Designing a minibinder against a BFN domain-containing protein

The target is a BFN domain-containing protein from Natrialba.

Target sequence: MQASIDAVRVAGTPQGPVPVVVLEIDGKNDVVPIFIGFNEASSIARGLEAEDIGRPLTHDLLLDVMEELGSRIDRVVVSEIENREDGQGGTYIADLHVATPRGETVIDARPSDSLALAARTNASIEVSEAVFEDSRDDSEKFEELEDIRNVSGEL

Starting binder sequence: SRLSVDMRLMLAMLKTMIRGYREGAMENPAFRQSLRELYQQARELREEYAGYDGEEYREFRAGLQAFIDWAERARREQQ

Predicted structure:
Amino acid sequence: MQASIDAVRVAGTPQGPVPVVVLEIDGKNDVVPIFIGFNEASSIARGLEAEDIGRPLTHDLLLDVMEELGSRIDRVVVSEIENREDGQGGTYIADLHVATPRGETVIDARPSDSLALAARTNASIEVSEAVFEDSRDDSEKFEELEDIRNVSGEL
Amino acid sequence: SRLSVDMRLMLAMLKTMIRGYREGAMENPAFRQSLRELYQQARELREEYAGYDGEEYREFRAGLQAFIDWAERARREQQ
Repeated sequence: MQASIDAVRVAGTPQGPVPVVVLEIDGKNDVVPIFIGFNEASSIARGLEAEDIGRPLTHDLLLDVMEELGSRIDRVVVSEIENREDGQGGTYIADLHVATPRGETVIDARPSDSLALAARTNASIEVSEAVFEDSRDDSEKFEELEDIRNVSGEL
Repeated sequence: SRLSVDMRLMLAMLKTMIRGYREGAMENPAFRQSLRELYQQARELREEYAGYDGEEYREFRAGLQAFIDWAERARREQQ
């Protein structure tokens, strides 16, 4: 299923604030929320800025190296939910489809890293039907949440 | 905002920590660890940016200092 990054937001939970990347799914009203750490959320949100190319961070450097080697990311596929029987919750996995001078290769990655790279490129984002069915939620729950780039309040 | 995206993200994380503390998240050990790490990062960034000129850098440093002051007060309140 084709997807796009709608936003990176902060959700309040009984255990504290948790960043969430919100994926819009083409032709669907429901979204796929992916809960991630602050560092991962920061990189995705940075990648969504069209003109902020300050000092290269890890994901920026990775793309620079790939370009120098004649390679690019064509698409990211978020698939499979890893459920832990110990109650720590499941994780998503992702496949990076990389075009190289010798042909296409697929690299296993964390969804957070894959989405950070997709935010910086023209790579398509896909979500498996299984992930959508297991993880879809009402878009309205996330529309009220603040964007991580612009949280209100005083310091 | 005139702040860079990196500065906005850092300040947003610090604001989020203050909000979490006020909402009782200190019961969570993972939250406490995140708060300690961000406190150390804020102090390191204050030092890194101490010599930078410009309104955006002054605004950023002011935000870092406000968080540091808040965190030190919060620690005293728990004693």

All structures and changes in binding described here are computed predictions, and none has been checked by measurement.

The first step is L3R/A12E/R19E/R43L. In the binder's first helix, A12 rests against target V151, while R19 forms a salt bridge with target E146 and a hydrogen bond to the S152 backbone. Binder L3 and R43 have no lasting contacts. The variant ranks far worse, and the starting binder remains the working design. No reliable pose emerges, but a charge beside a valine and a glutamate facing another glutamate are both plausible liabilities.

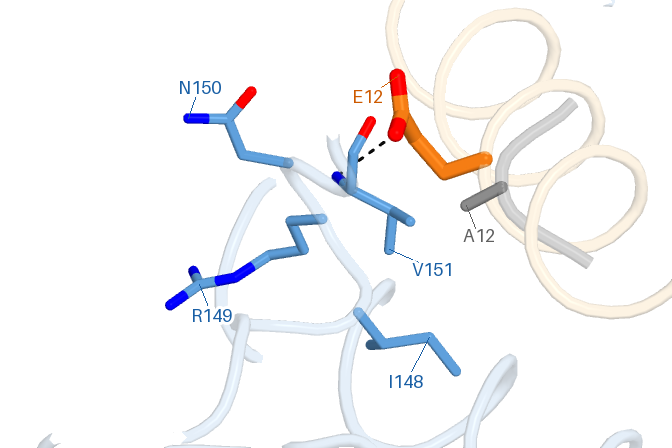
A12E near target I148, R149, N150 and V151, with the old side chain in gray, the new one in orange and target residues in blue. The close-ups each come from a single predicted structure, whose polar contacts are dashed; the description keeps to bonds found in a majority of the models.

Next comes L9M/L11K/A66P. Binder L9 lies against target S42, A45, R46, I148 and R149, while L11 and the third helix's A66 both touch target L155. The result is a far better predicted binder and becomes the working design. The pose shifts, placing M9 against target P19, F38, A41 and I148. K11 hydrogen-bonds to the target backbone at V151 and G153, and P66 makes no steady contact. The more hydrophobic setting of position 9 may help, although no replacement can be credited alone.

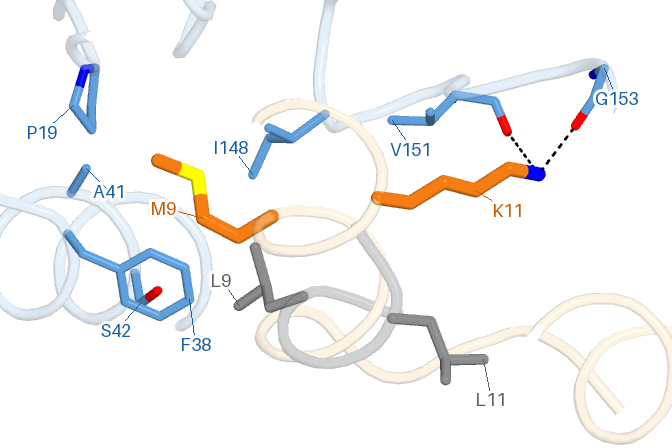
L9M and L11K with target P19, F38, A41, S42, I148, V151 and G153.

K11L/W70F replaces that hydrogen-bonding lysine and a third-helix tryptophan that has no regular target contact. The pair is predicted to destabilize the complex greatly and is dropped. L11 only grazes target L155, F70 stays off the interface, and binder R2 and V5 lose hydrogen bonds to the target backbone. The cost could lie in the lost bonds or in altered packing within the binder around position 70.

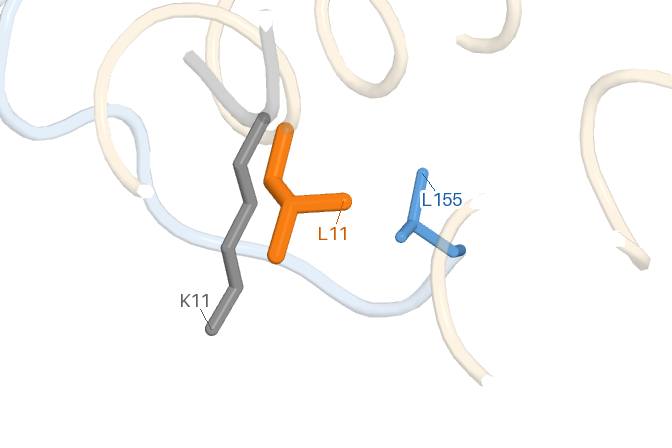
K11L near target L155, with the old binder superimposed on the new pose.

In L3M/D6N/F60Y, binder D6 starts out in a salt bridge with target R46, F60 touches target L155, and L3 has no stable partner. The variant ranks about the same, so the working design stands. N6 hydrogen-bonds to target S42, while M3 and Y60 make no persistent contacts. The salt bridge appears dispensable here, perhaps because another polar contact takes its place.

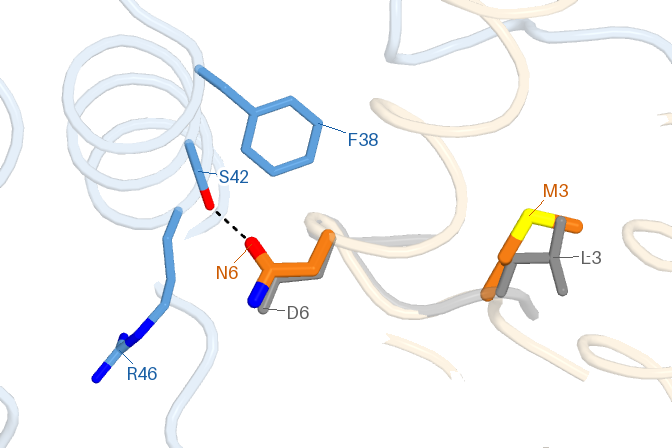
D6N and L3M, shown with target F38, S42 and R46.

The following step is R2H/K11V/A12L/M13F. Binder R2 pairs with target E49 and bonds to the R149 backbone, and K11 bonds to the target backbone at V151 and G153. Binder A12 touches target V10, E146 and V151, while M13 nestles among target V10, P17, P19 and F38. This combination is a poorer predicted binder and is discarded. V11, L12 and F13 all pack against the target, but H2 disengages, and binder K15 and R19 lose their contacts with target E146. The added hydrophobic bulk apparently fails to repay the lost polar interactions.

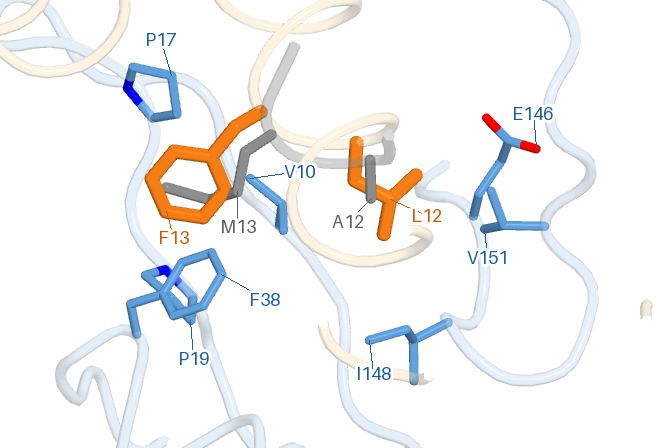
M13F and A12L among target V10, P17, P19, F38, E146, I148 and V151.

D6E/M13I alters the binder's partner for target R46 and the methionine lying among target V10, P17, P19 and F38. The variant is expected to be a much weaker binder and is not kept. E6 preserves the salt bridge, but neither I13 nor binder M9 now reaches target P19. A side chain that branches close to the backbone may fill this site less well than flexible methionine, though the longer acid could share the blame.

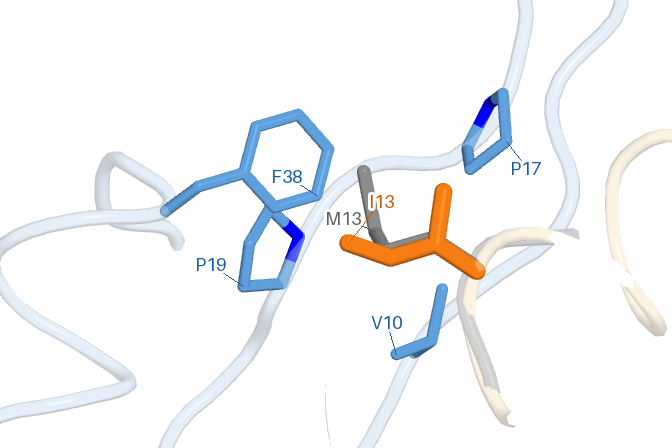
M13I beside target V10, P17, P19 and F38.

M10A/F31W changes binder M10, which touches target F38, and the second helix's F31, which lies along target P14, Q15 and G16. The pair is inferior by the score and is set aside. A10 still meets F38, while W31 moves to target G16 and P17 and bonds to the T13 backbone. Binder S34 loses its bond to the target Q15 backbone. Alanine probably covers less of the F38 ring, and tryptophan may unsettle the fit along the neighboring target segment.

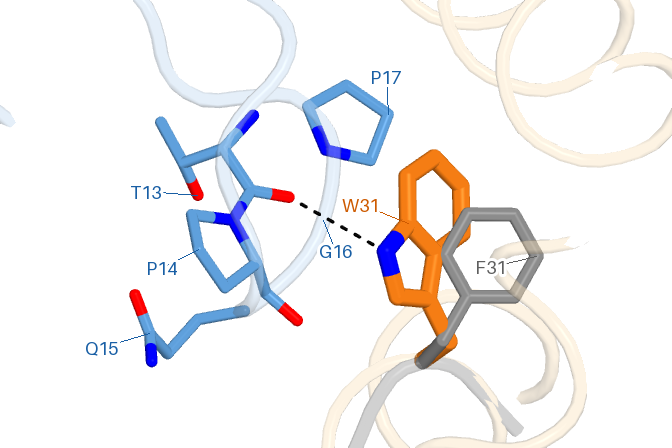
F31W alongside target T13 through P17.

With R2E/R19N/L64A, the arginines that pair with target E49 and E146 are both replaced, as is binder L64, which brushes target L155. The variant ranks worse, leaving the working design unchanged. E2 and N19 find no steady partners, and A64 remains marginal. Removing positive charge opposite target glutamates is a likely cost, especially when an acid takes its place.

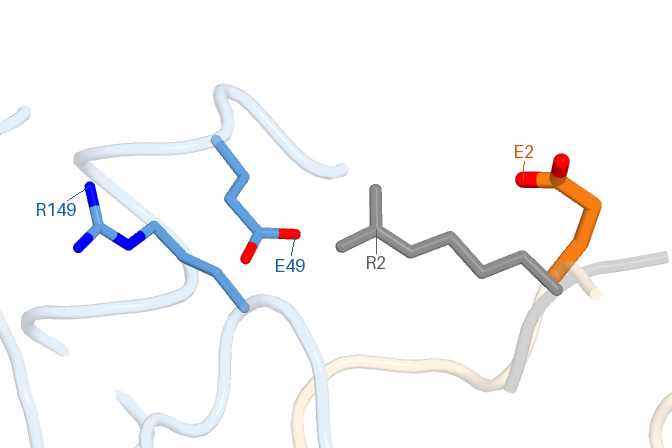
R2E with target E49 and R149.

D6S/T16S/A30I/L38W follows. Binder D6 pairs with target R46, T16 touches target V10 and P17, A30 meets target Q15, and L38 has only slight contact with target P17. The outcome is a poorer predicted binder, which is not carried forward. S6 forms no salt bridge, and S16 keeps P17 but loses V10. I30 still meets Q15, and binder W38 reaches target F38. Threonine's methyl group may supply useful packing, although the simultaneous changes obscure its share.

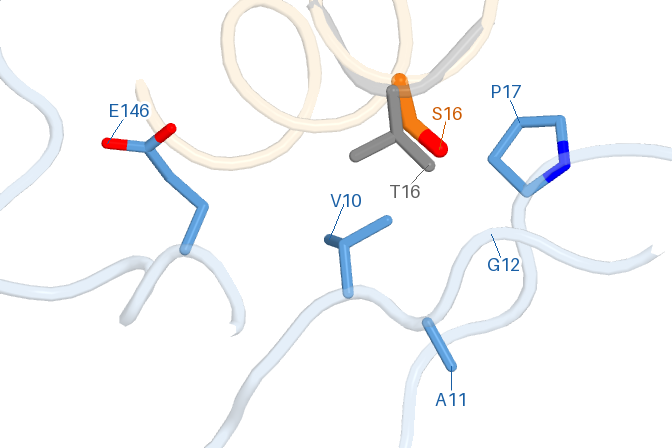
T16S near target V10, A11, G12, P17 and E146.

The next step, R2K/M10Q/A12K/K15N, involves binder R2 at target E49 and R149, M10 at target F38, and A12 at target V10, E146 and V151. Binder K15 forms a salt bridge with E146, bonds to the target S152 backbone and touches L155. By the score the variant is far inferior, and it is abandoned. Its pose is too uncertain to interpret, but placing polar side chains against hydrophobic ones while removing a salt bridge could account for the result.

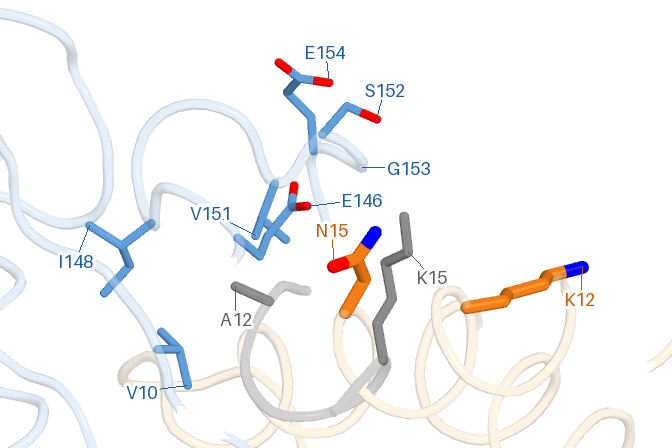
K15N and A12K with target V10, E146, I148 and V151 through E154.

In M9L/M10F/G20L/P66K, binder M9 begins against target P19, F38, A41 and I148, and M10 against F38. Binder G20 and P66 have no regular target contacts. The set is predicted to stabilize the complex and becomes the working design. L9 keeps the methionine's partners and adds target S42, F10 touches F38 and L155, and L20 reaches target G16. K66 has no steady partner. Broader packing is a plausible cause, and removing glycine and proline from helices may also steady the binder's fold.

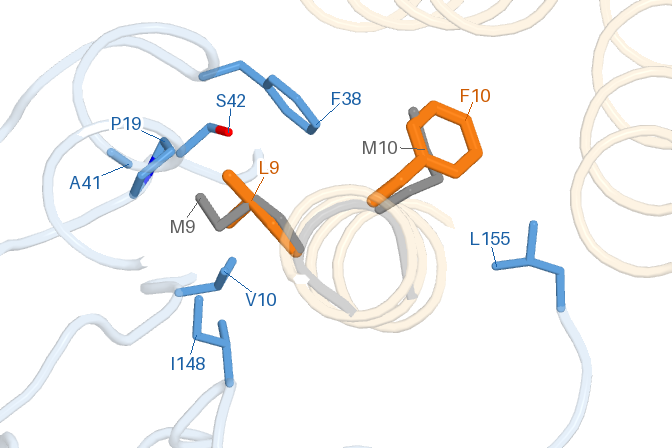
M9L and M10F amid target V10, P19, F38, A41, S42, I148 and L155.

R8S/L9Y/M13Q acts on the first helix. Binder R8 pairs with target E49, bonds to the I148 backbone and touches V151, while L9 and M13 share the hydrophobic patch around target P19 and F38. The variant is a far poorer predicted binder and is rejected. It cannot be placed on the target with confidence. Tyrosine may be too large for the site, glutamine too polar, and serine too short to replace arginine.

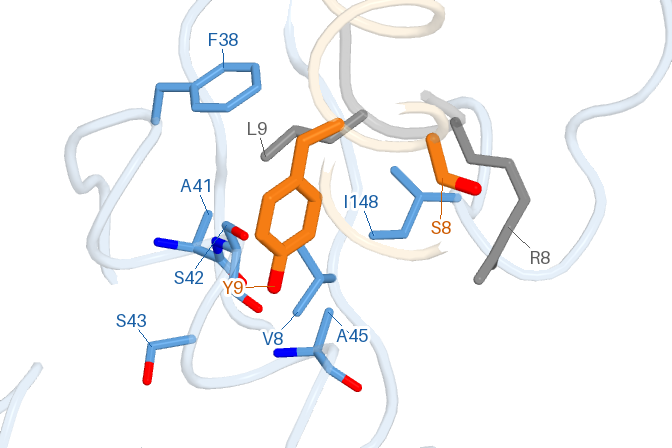
L9Y and R8S, overlaid on the earlier pose, with target V8, F38, A41, S42, S43, A45 and I148.

L45Y/E59Y replaces binder L45, which touches target F38 from the second helix, and E59, which lies near the like charge of target E154. Predicted binding is essentially unchanged, and the working design is retained. Y45 only skims F38, and Y59 has no lasting contact. Relief of repulsion may offset lost packing, or both positions may matter little.

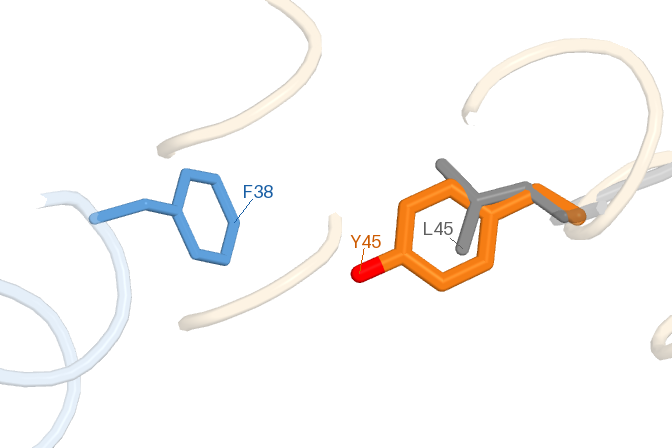
L45Y by target F38, with the old binder superimposed on the new pose.

V5A/L9V shortens two side chains. Binder V5 touches target S42, A45, R46 and E51, and L9 touches target P19, F38, A41, S42 and I148. The variant ranks level with the working design and is not adopted. A5 retains A45, R46 and a backbone hydrogen bond to E51, while V9 retains F38, A41 and I148. These contacts seem sufficient, even though binder D6 also loses its salt bridge.

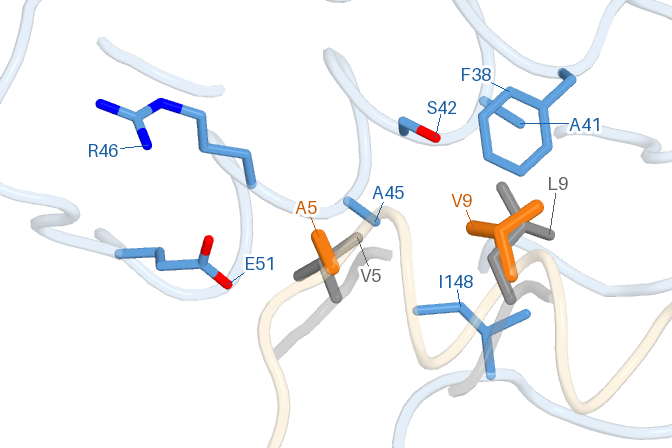
L9V and V5A with target F38, A41, S42, A45, R46, E51 and I148.

A12W/T16L enlarges binder A12, which touches target V10, and T16, which touches target P17. A much weaker binder is expected, so the pair is discarded. W12 adds target E146 and V151, and L16 adds V10, but binder L9 loses target P19 and K11 loses its packing against V151. The larger side chains may prop the helix away from its preferred position.

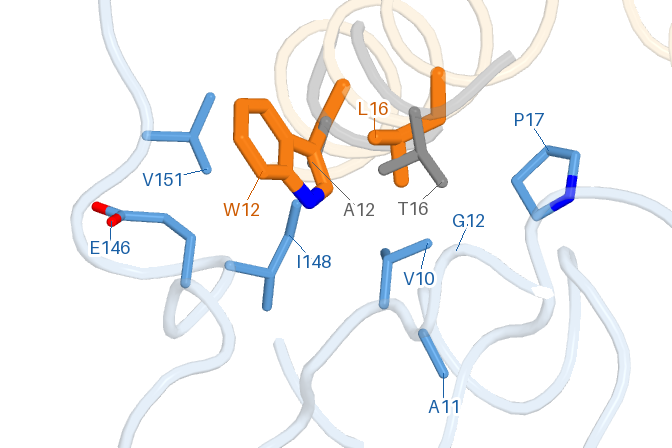
A12W and T16L against target V10, A11, G12, P17, E146, I148 and V151.

In L3M/K11L, binder L3 begins against target S152, while K11 lies along target V151, S152, E154 and L155 and hydrogen-bonds to the backbone from S152 to E154. The variant is superior by the score and becomes the working design. M3 keeps S152, and L11 touches the target's tail only lightly. Elsewhere, binder R2 regains its bond to the target R149 backbone, L14 meets target L155, and K15 packs against target E146. The contacts do not clearly explain the gain. K11L also appeared in a much poorer predicted binder, so either W70F caused that loss or the effect at position 11 depends on its surroundings.

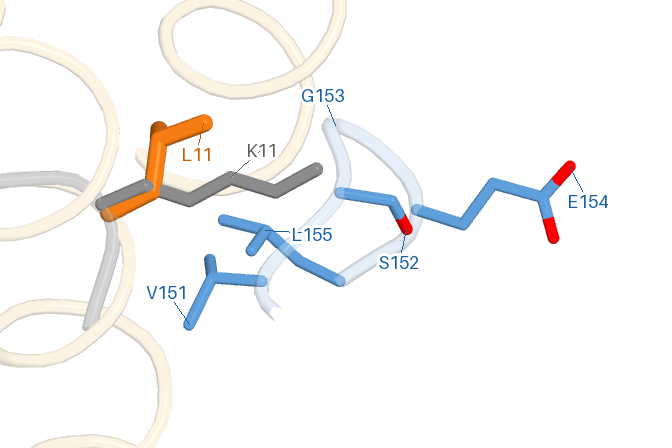
K11L along target V151 through L155.

V5I/F31I/K66R changes binder V5, which touches target S42, A45, R46 and E51, and F31, which meets target Q15 and G16. Binder K66 is in glancing contact with target G153 through L155. The predicted stability of the complex is about the same, and the working design stays. I5 adds target E49, I31 moves to target P14, and R66 bonds to the target G153 backbone. These rearrangements appear to bring no net benefit.

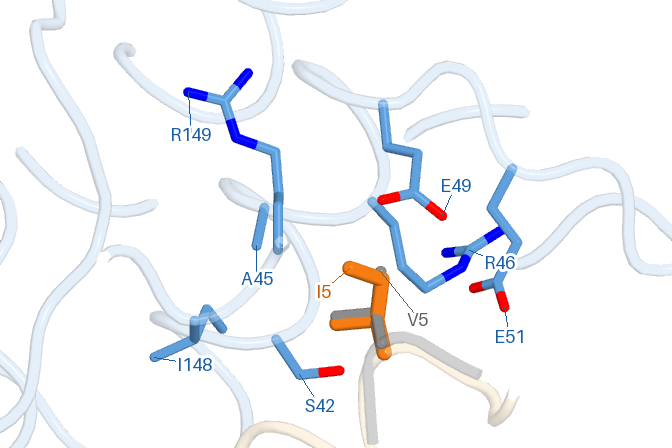
V5I with target S42, A45, R46, E49, E51, I148 and R149.

The best design overall is the one produced by L3M/K11L. It ranks far better than the starting binder, and its interface is predicted with confidence. Because positions 9 and 11 have returned to leucine, its net replacements are just L3M/M10F/G20L/A66K.

Final binder sequence: SRMSVDMRLFLAMLKTMIRLYREGAMENPAFRQSLRELYQQARELREEYAGYDGEEYREFRAGLQKFIDWAERARREQQ

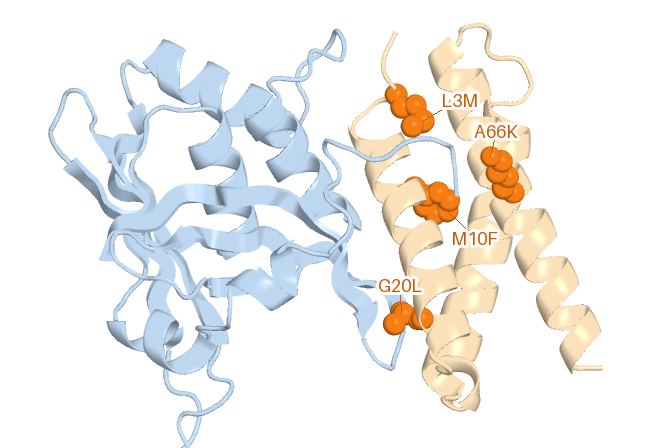
The final complex, with the target in pale blue, the binder in pale orange and side chains that differ from the start as orange spheres.

The predictions favor a binder whose first helix covers the hydrophobic surface formed by target V10, P17, P19, F38 and I148. Binder position 9 suits an aliphatic side chain such as leucine, methionine or valine, and position 13 does best with methionine. Phenylalanine at 10 and leucine at 20 extend the packing, while alanine at 12 and threonine at 16 seem to let the helix sit close. Position 5 accepts alanine, valine or isoleucine.

Around this core, the predictions favor positive side chains, with binder R2 and R8 facing target E49 and binder K15 facing target E146. Binder R19 is also worth keeping, although its salt bridge is absent from the final model. Position 6 tolerates aspartate or asparagine, and position 11 need not hydrogen-bond to the target's tail. The changes to avoid are bulk or charge at 12, tyrosine at 9, polar side chains at 10 and 13, and acids opposite the target's glutamates. Since every step combines replacements, these preferences remain inferences about individual positions.